The starting design was a nanobody set against a type II toxin-antitoxin system RelE/ParE family toxin from Flavobacterium, across a helix and the loops and strand beside it. All structures and binding effects described here were computed, not measured.

Target: MAKRVIWTAKAKASRKSILTFLDKQYAKKLSAEINSIIDCFSKFELIGKESDYKTIRVFVFKNYSVYYKVQQDEIVIIGILDNRRNPNETNKNIDL

Starting nanobody: EVQLVESGGGLVQAGGSLRLSCVASGISELSVAMAWYRQPPGNERDWVATIVGDYIDYADSVKGRFTVSRDNAKNTLYLQMNSLEPEDTATYYCWDYSDKIWGQGTLVTVSS

Backbone model:
């Protein structure tokens, strides 16, 4: 049974920031890919790897990392980071 | 326009092997999330395997016998099918989770 997907406010903001920075055509394609990955988390919740942060999993594709938690009834998306940015910005863009 | 075309199906005896291909056109690269499904005669489509980046998962009925791989340079998804059984007889489809499209299918018939 696929779990519900919940987006934190910080995750929504980080996604919006990434997409609005990009060229419109590329952003549309990236948005569809993000949606497909998130849909897969609800069915295959262990797709991502355990991160350095306890209980948080991360899935990396292209230049981006998607951070999420697996809860009993929910998959919680807590952030999307652009890996080309300074690593010190991770805590600012993830709802830990 | 994105299109998926499966090939490599055919008639094979039980215990044999086949390799299916799914070629994507109309895109510069395969979508990160792809799947194989199959539709046995007179039945609904059944999930076979899903690949998301480096993550791959299989239906229990094919685990250990089927292997998914991809070649991004050729925009091609593969399904290697070994130790085929008559119950594997089906039309095999690839699915693109991102573009939400099916291929046209390739028929695999496994005779006993």
């Amino acid at each position: 049974m696929a779990k519900r997907v919940i987006w934190t406010a910080k995750a929504k903001a980080s996604r919006k920031s990434i997409l609005t920075f990009l060229d419109k055509q590329y952003a549309k394609k990236l948005s569809a890919e993000i949606n497909s990955i998130i849909d897969c988390f609800s069915k295959f919740e262990l797709i991502g790897k355990e991160s350095d942060y306890k209980t948080i999993r991360v899935f990396v594709f292209k230049n981006y990392s998607v951070y999420y938690k697996v809860q009993q009834d929910e998959i919680v998306i807590i952030g999307i980071l652009d890996n080309r940015r300074n690593p010190n910005e991770t805590n600012k863009n993830i709802d830990l | 326009e994105v299109q998926l075309v499966e090939s490599g199906g055919g008639l094979v005896q039980a215990g044999g092997s086949l390799r299916l291909s799914c070629v994507a056109s109309g895109i510069s690269e395969l979508s990160v999330a792809m799947a194989w499904y199959r539709q046995p005669p007179g039945n609904e489509r059944d999930w076979v395997a899903t690949i998301v980046g480096d993550y791959i998962d299989y239906a229990d009925s094919v685990k250990g016998r089927f292997t998914v791989s991809r070649d991004n340079a050729k925009n091609t998804l593969y399904l290697q099918m070994n130790s085929l059984e008559p119950e594997d007889t089906a039309t095999y489809y690839c699915w693109d989770y991102s573009d939400k499209i099916w291929g046209q299918g390739t028929l695999v018939t496994v005779s006993s």

Numbering runs sequentially along each chain, not by an antibody scheme. The binder's framework Trp47 and its CDR2 residues Thr50, Tyr55 and Asp57 gathered around target Phe44. Binder Val32 (CDR1), Val52 (CDR2), Tyr97 and Ser98 (both CDR3) lay along the helix. Binder Glu29 (CDR1) formed a salt bridge with target Lys62 but sat near the like-charged target Glu33.

## Design 1: V52G+Y55W

Binder Val52 packed against target Cys40, Ile47 and Phe59, and binder Tyr55 against target Phe44 and Ile47. With V52G+Y55W the design ranked worse and had no reliable pose. Glycine may have left a hydrophobic gap, or tryptophan may have crowded the site.

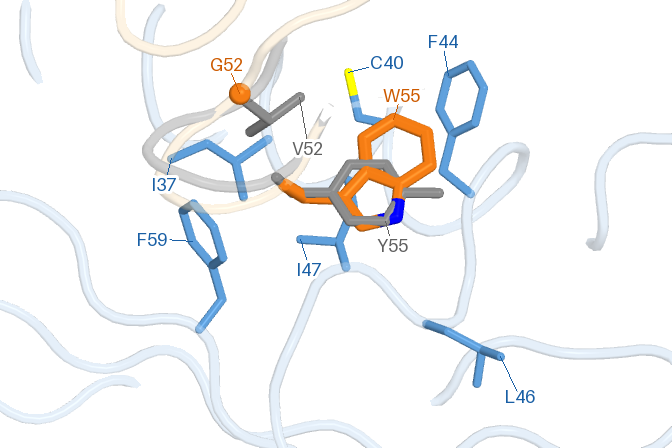
V52G+Y55W laid onto the earlier pose near target Cys40, Phe44, Ile47 and Phe59, with old side chains gray, new ones orange and target residues blue. The close-ups each come from a single predicted structure, whose polar contacts are dashed; the description keeps to bonds found in a majority of the models.

## Design 2: V52L+D57F+S98Y

These swaps enlarged binder Val52, Asp57 (on target Phe44) and Ser98 (on target Glu33). The result was a poorer predicted binder, with no dependable placement. Added bulk at any of these positions could have been responsible.

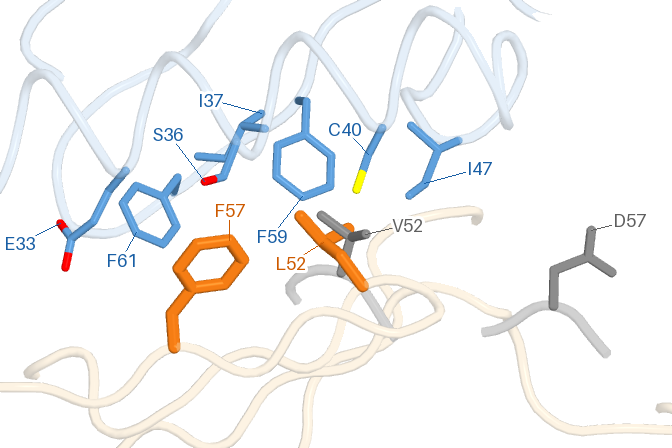
V52L+D57F near target Ile37, Cys40, Ile47 and Phe59.

## Design 3: Y55L

Y55L alone replaced the binder ring resting on target Phe44 and Ile47. The design ranked lower, and its pose was uncertain. Leucine is also hydrophobic, so tyrosine's shape or hydroxyl probably mattered.

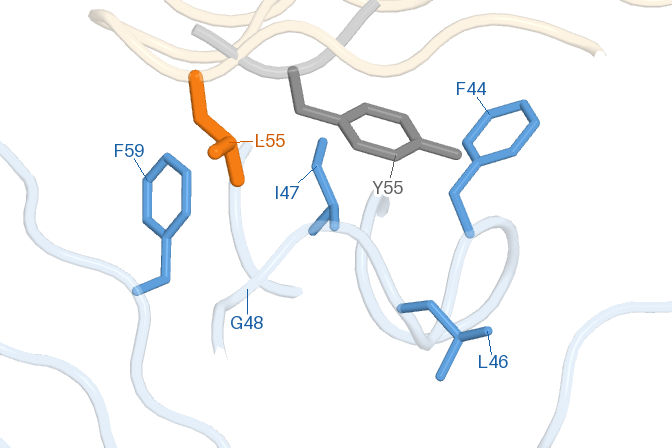
Y55L near target Phe44, Ile47 and Phe59.

## Design 4: S98A

S98A removed the hydroxyl from the binder serine lying against target Glu33. The modelled interface improved, making this the running best. Ala98 packed on target Ala32 as well as Glu33. Binder Ser31 gained a hydrogen bond and Asp99 a salt bridge to target Lys29, while binder Val32 formed a backbone hydrogen bond to target Glu33. A small nonpolar group probably let the loop settle against the helix.

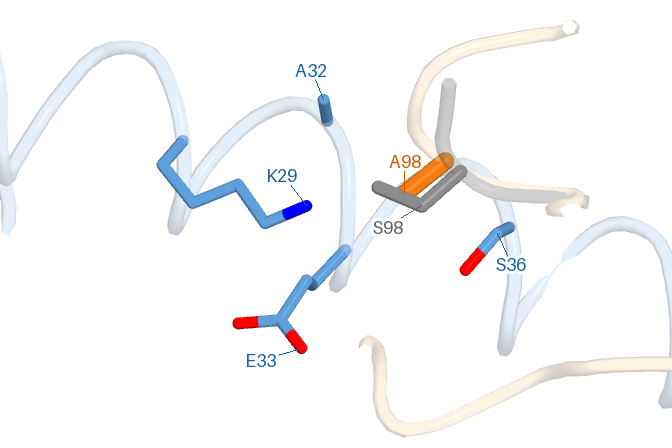
S98A beside target Lys29, Ala32, Glu33 and Ser36.

## Design 5: Y55L+Y97K+A98L

Binder Tyr55 touched target Phe44 and Ile47, Tyr97 touched target Cys40, and Ala98 met target Ala32 and Glu33. Swapping all three ranked far worse and left the pose unresolved. Y55L had already hurt on its own, and the share of the CDR3 swaps could not be separated.

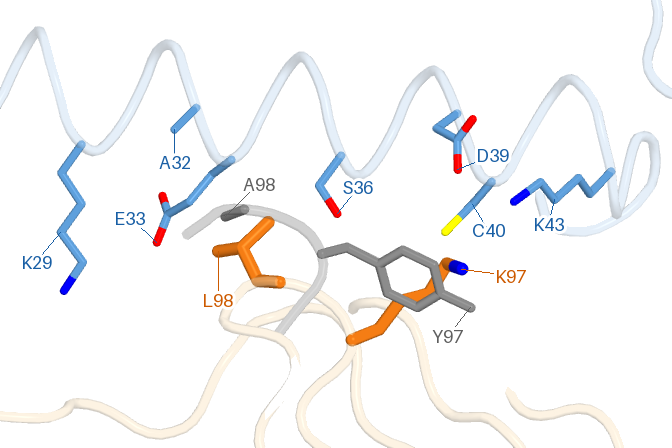
Y97K+A98L near target Ala32, Glu33, Ser36 and Cys40.

## Design 6: Y97F

Y97F kept the binder ring that packed on target Cys40 and removed only its hydroxyl. The modelled interface deteriorated sharply, and no trustworthy pose emerged. The hydroxyl appeared important, although the packing contact did not explain why.

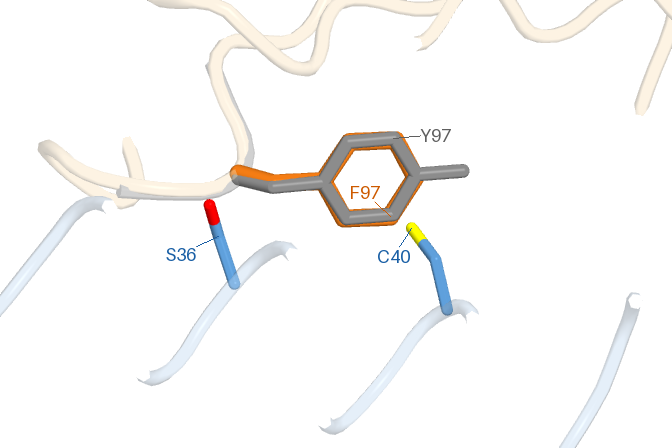
Y97F beside target Ser36 and Cys40.

## Design 7: E29D+D99Q

Binder Glu29 paired with target Lys62 near target Glu33, and binder Asp99 paired with target Lys29. E29D+D99Q ranked higher and became the running best. Neither new residue held a steady contact. Binder Ser31 lost its hydrogen bond and Val32 its packing on target Phe59 and Phe61, while binder Tyr55 reached target Leu46. Relief of repulsion near target Glu33 may have helped, but the contacts gave no clear explanation.

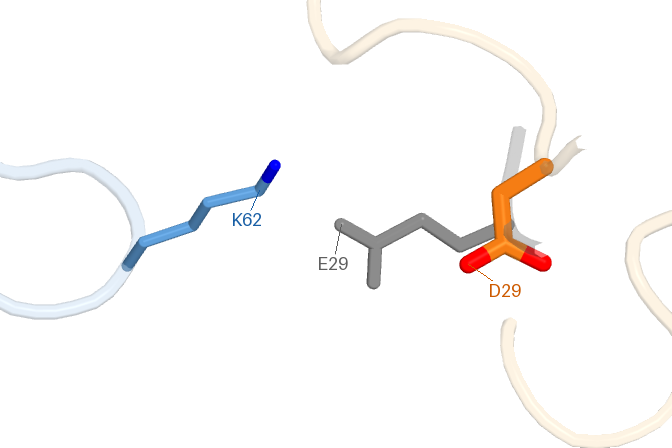
E29D near target Lys62.

## Design 8: V32M

Binder Val32 packed on target Ile37 and made a backbone hydrogen bond to target Glu33. V32M gave a much poorer predicted binder. Methionine kept that bond and touched target Glu33, Phe59 and Phe61, but no longer Ile37. The longer, flexible chain probably fitted less well than compact valine.

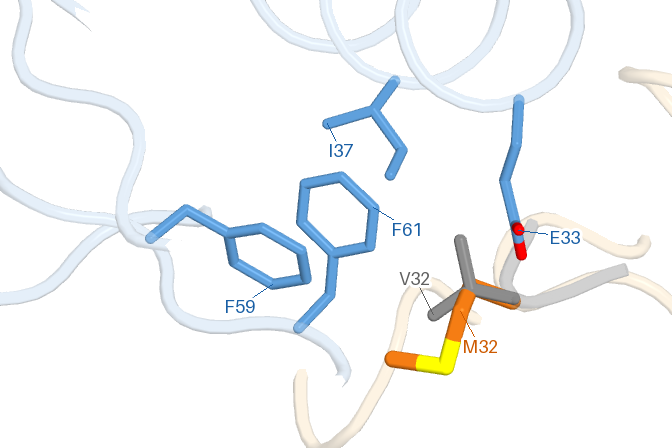
V32M among target Glu33, Ile37, Phe59 and Phe61.

## Design 9: Y97H+A98F

These swaps changed binder Tyr97, on target Cys40, and Ala98, on target Ala32 and Glu33. The design ranked far lower and could not be placed reliably. Losing tyrosine's hydroxyl or forcing a ring against the helix could each account for this.

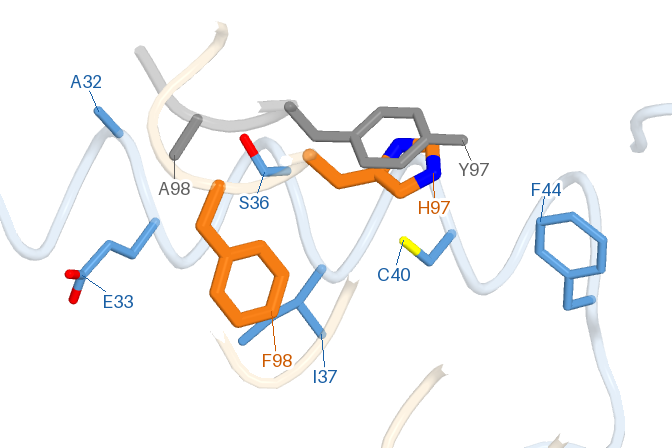
Y97H+A98F near target Ala32, Glu33, Ser36 and Cys40.

## Design 10: S28T+D29E+D57Y

Binder Ser28 and Asp29 had no steady contacts, while Asp57 touched target Phe44. S28T+D29E+D57Y produced a better predicted binder, the new running best.

Binder Tyr57 packed on target Phe44, Glu45 and Ile47 and hydrogen-bonded to the backbone of the latter two. Binder Tyr55 left target Phe44 and Leu46 for Gly48, bonding to its backbone. Binder Val52 lost target Ile47, and binder Val32 regained target Phe59. The restored Glu29 recovered both its salt bridge and its like-charged neighbour, while Thr28 stayed free. Tyrosine can cover nonpolar surface while bonding to exposed backbone, so D57Y was the likeliest contributor, though it was not isolated.

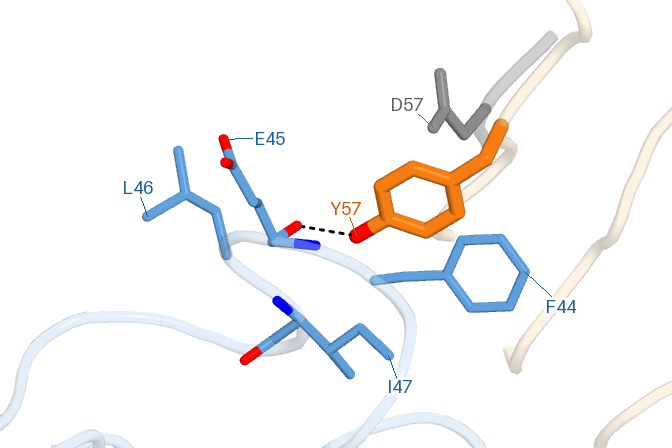
D57Y against target Phe44, Glu45, Leu46 and Ile47.

## Design 11: A33L+Y55V+Y57F

Binder Ala33 (CDR1) grazed target Ser36 and Cys40, while Tyr55 and Tyr57 packed on and bonded to the target loop around Ile47. The three swaps ranked far worse, without a credible pose. Both hydroxyls were gone, and leucine may also have crowded the helix.

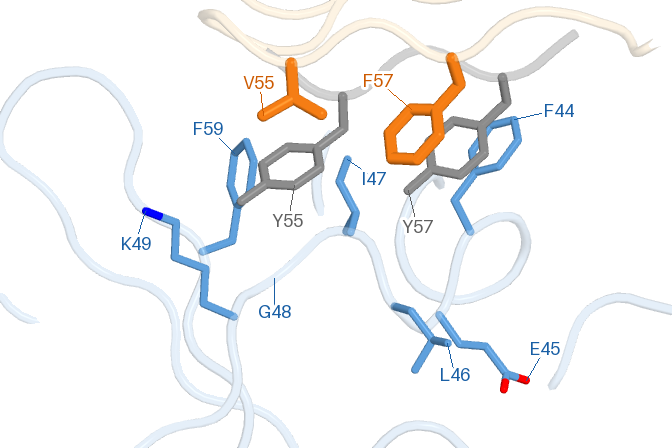
Y55V+Y57F near target Phe44, Glu45, Ile47, Gly48 and Phe59.

## Design 12: L30F+Y57N

Binder Leu30 (CDR1) only brushed target Glu33, whereas Tyr57 held the target loop from Phe44 to Ile47. With L30F+Y57N the modelled interface deteriorated greatly. Phe30 found no steady partner, and Asn57 touched only target Phe44. Binder Tyr55 slipped from target Gly48 and Phe59 back to Phe44, suggesting that Tyr57 had helped position it.

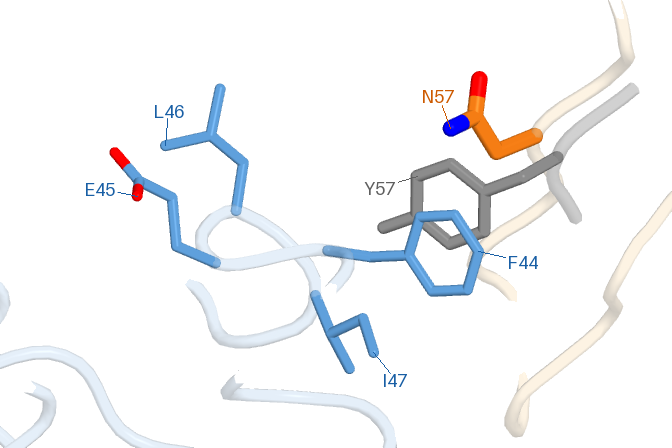
Y57N beside target Phe44, Glu45 and Ile47.

## Design 13: S31D+V32I+Y57D

Binder Ser31 lightly touched target Glu33, Val32 sat among target Glu33, Ile37, Phe59 and Phe61, and Tyr57 gripped the target loop. This combination ranked much lower. Asp31 formed a salt bridge with target Lys29 but approached the acidic target Glu33. Ile32 kept the packing without the backbone hydrogen bond. Asp57 reached only target Phe44, and binder Tyr55 again left target Gly48. The lost backbone bonds plausibly outweighed the new ion pair.

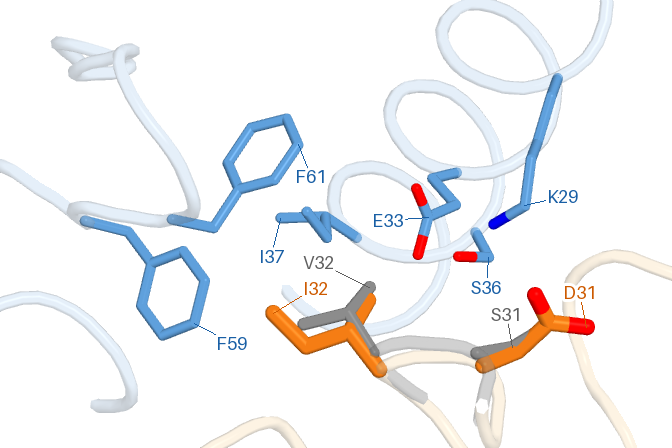
S31D+V32I near target Lys29, Glu33, Ile37, Phe59 and Phe61.

## Design 14: A33N

A33N put a larger, polar side chain where binder Ala33 skimmed target Ser36 and Cys40. It was a far poorer predicted binder, with no settled pose. The light contact may have concealed a space too tight for anything much bigger.

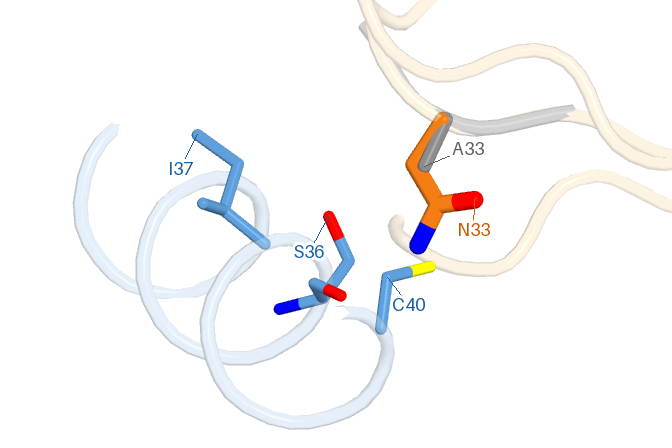
A33N laid onto the earlier pose beside target Ser36, Ile37 and Cys40.

## Design 15: L30I+V52M+Y57R

Binder Leu30 brushed target Glu33, Val52 packed on target Cys40 and Phe59, and Tyr57 lay along the target loop. The design carrying all three swaps ranked far worse. Ile30 made no steady contact, while Met52 additionally reached target Ile37, Phe41 and Ile47. Arg57 only grazed target Leu46 and Ile47, and binder Tyr55 lost its backbone bond. Methionine's wider reach apparently could not offset a looser hold on the loop.

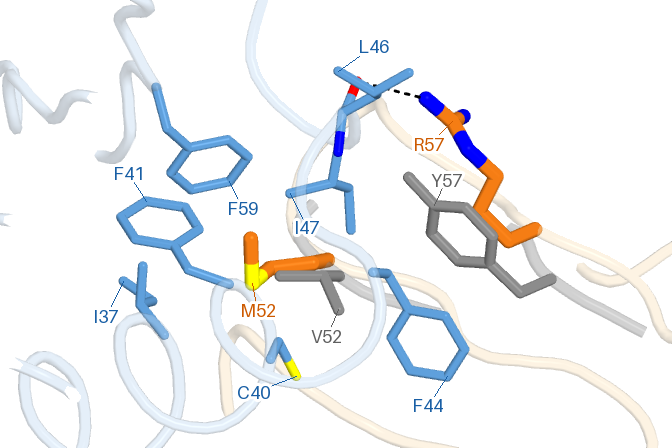
V52M+Y57R near target Cys40, Phe41, Phe44, Ile47 and Phe59.

## Design 16: Y55E

Binder Tyr55 packed on target Ile47, Gly48 and Phe59 and bonded to the Gly48 backbone. After Y55E, the modelled interface deteriorated severely. Glutamate made only glancing contact with target Ile47 and Phe59, and binder Tyr57 lost its bond to target Glu45. A charged group probably suited this nonpolar patch poorly, and the two tyrosines seemed to support each other.

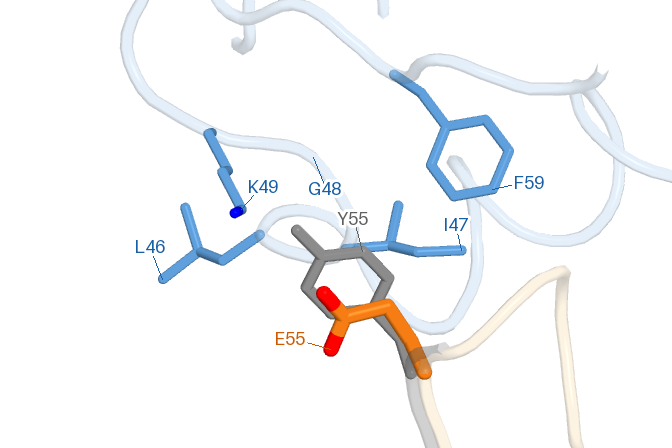
Y55E near target Ile47, Gly48 and Phe59.

## Design 17: G53I

Binder Gly53, in CDR2, made faint contact with target Phe59. G53I ranked far lower and yielded no reliable pose. Isoleucine may have collided with the target strand or prevented a turn that glycine allowed.

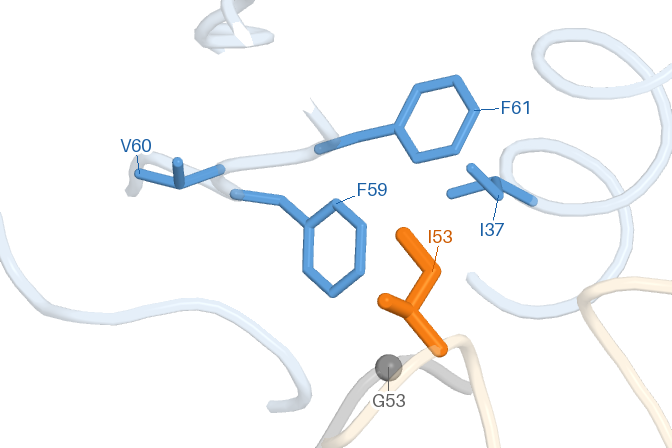
G53I beside target Ile37, Phe59 and Phe61.

## What the target favored

Design 10 was the overall best. It carried S28T+D57Y+S98A+D99Q, ranked far better than the start and had a confidently predicted interface.

Final nanobody: EVQLVESGGGLVQAGGSLRLSCVASGITELSVAMAWYRQPPGNERDWVATIVGDYIYYADSVKGRFTVSRDNAKNTLYLQMNSLEPEDTATYYCWDYAQKIWGQGTLVTVSS

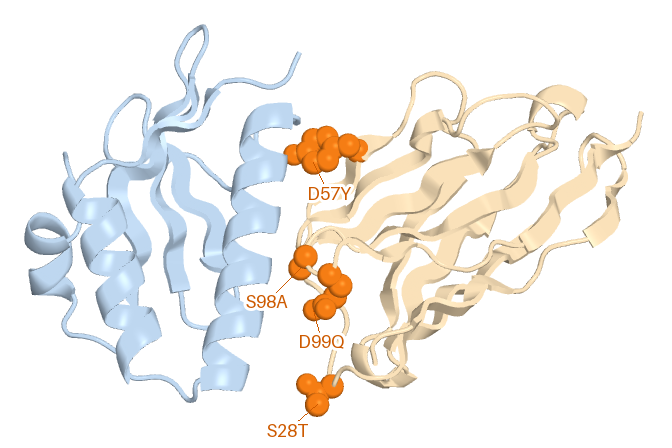
The final complex, with the target pale blue, the binder pale orange and side chains that differ from the start as orange spheres.

The predictions favored tyrosines at binder positions 55 and 57, covering the target loop around Ile47 and bonding to its backbone, with binder Trp47 and Thr50 on target Phe44. Along the helix they favored binder Tyr97 with its hydroxyl, alanine at 98, and compact valines at 32 and 52, the latter tested only alongside other swaps. Salt bridges appeared less decisive, since a design improved while losing them. The changes to avoid, by these predictions, were replacing any of the three tyrosines, placing methionine at binder position 32, and enlarging binder Ala33 or Gly53, whose light contacts did not appear to mean spare room.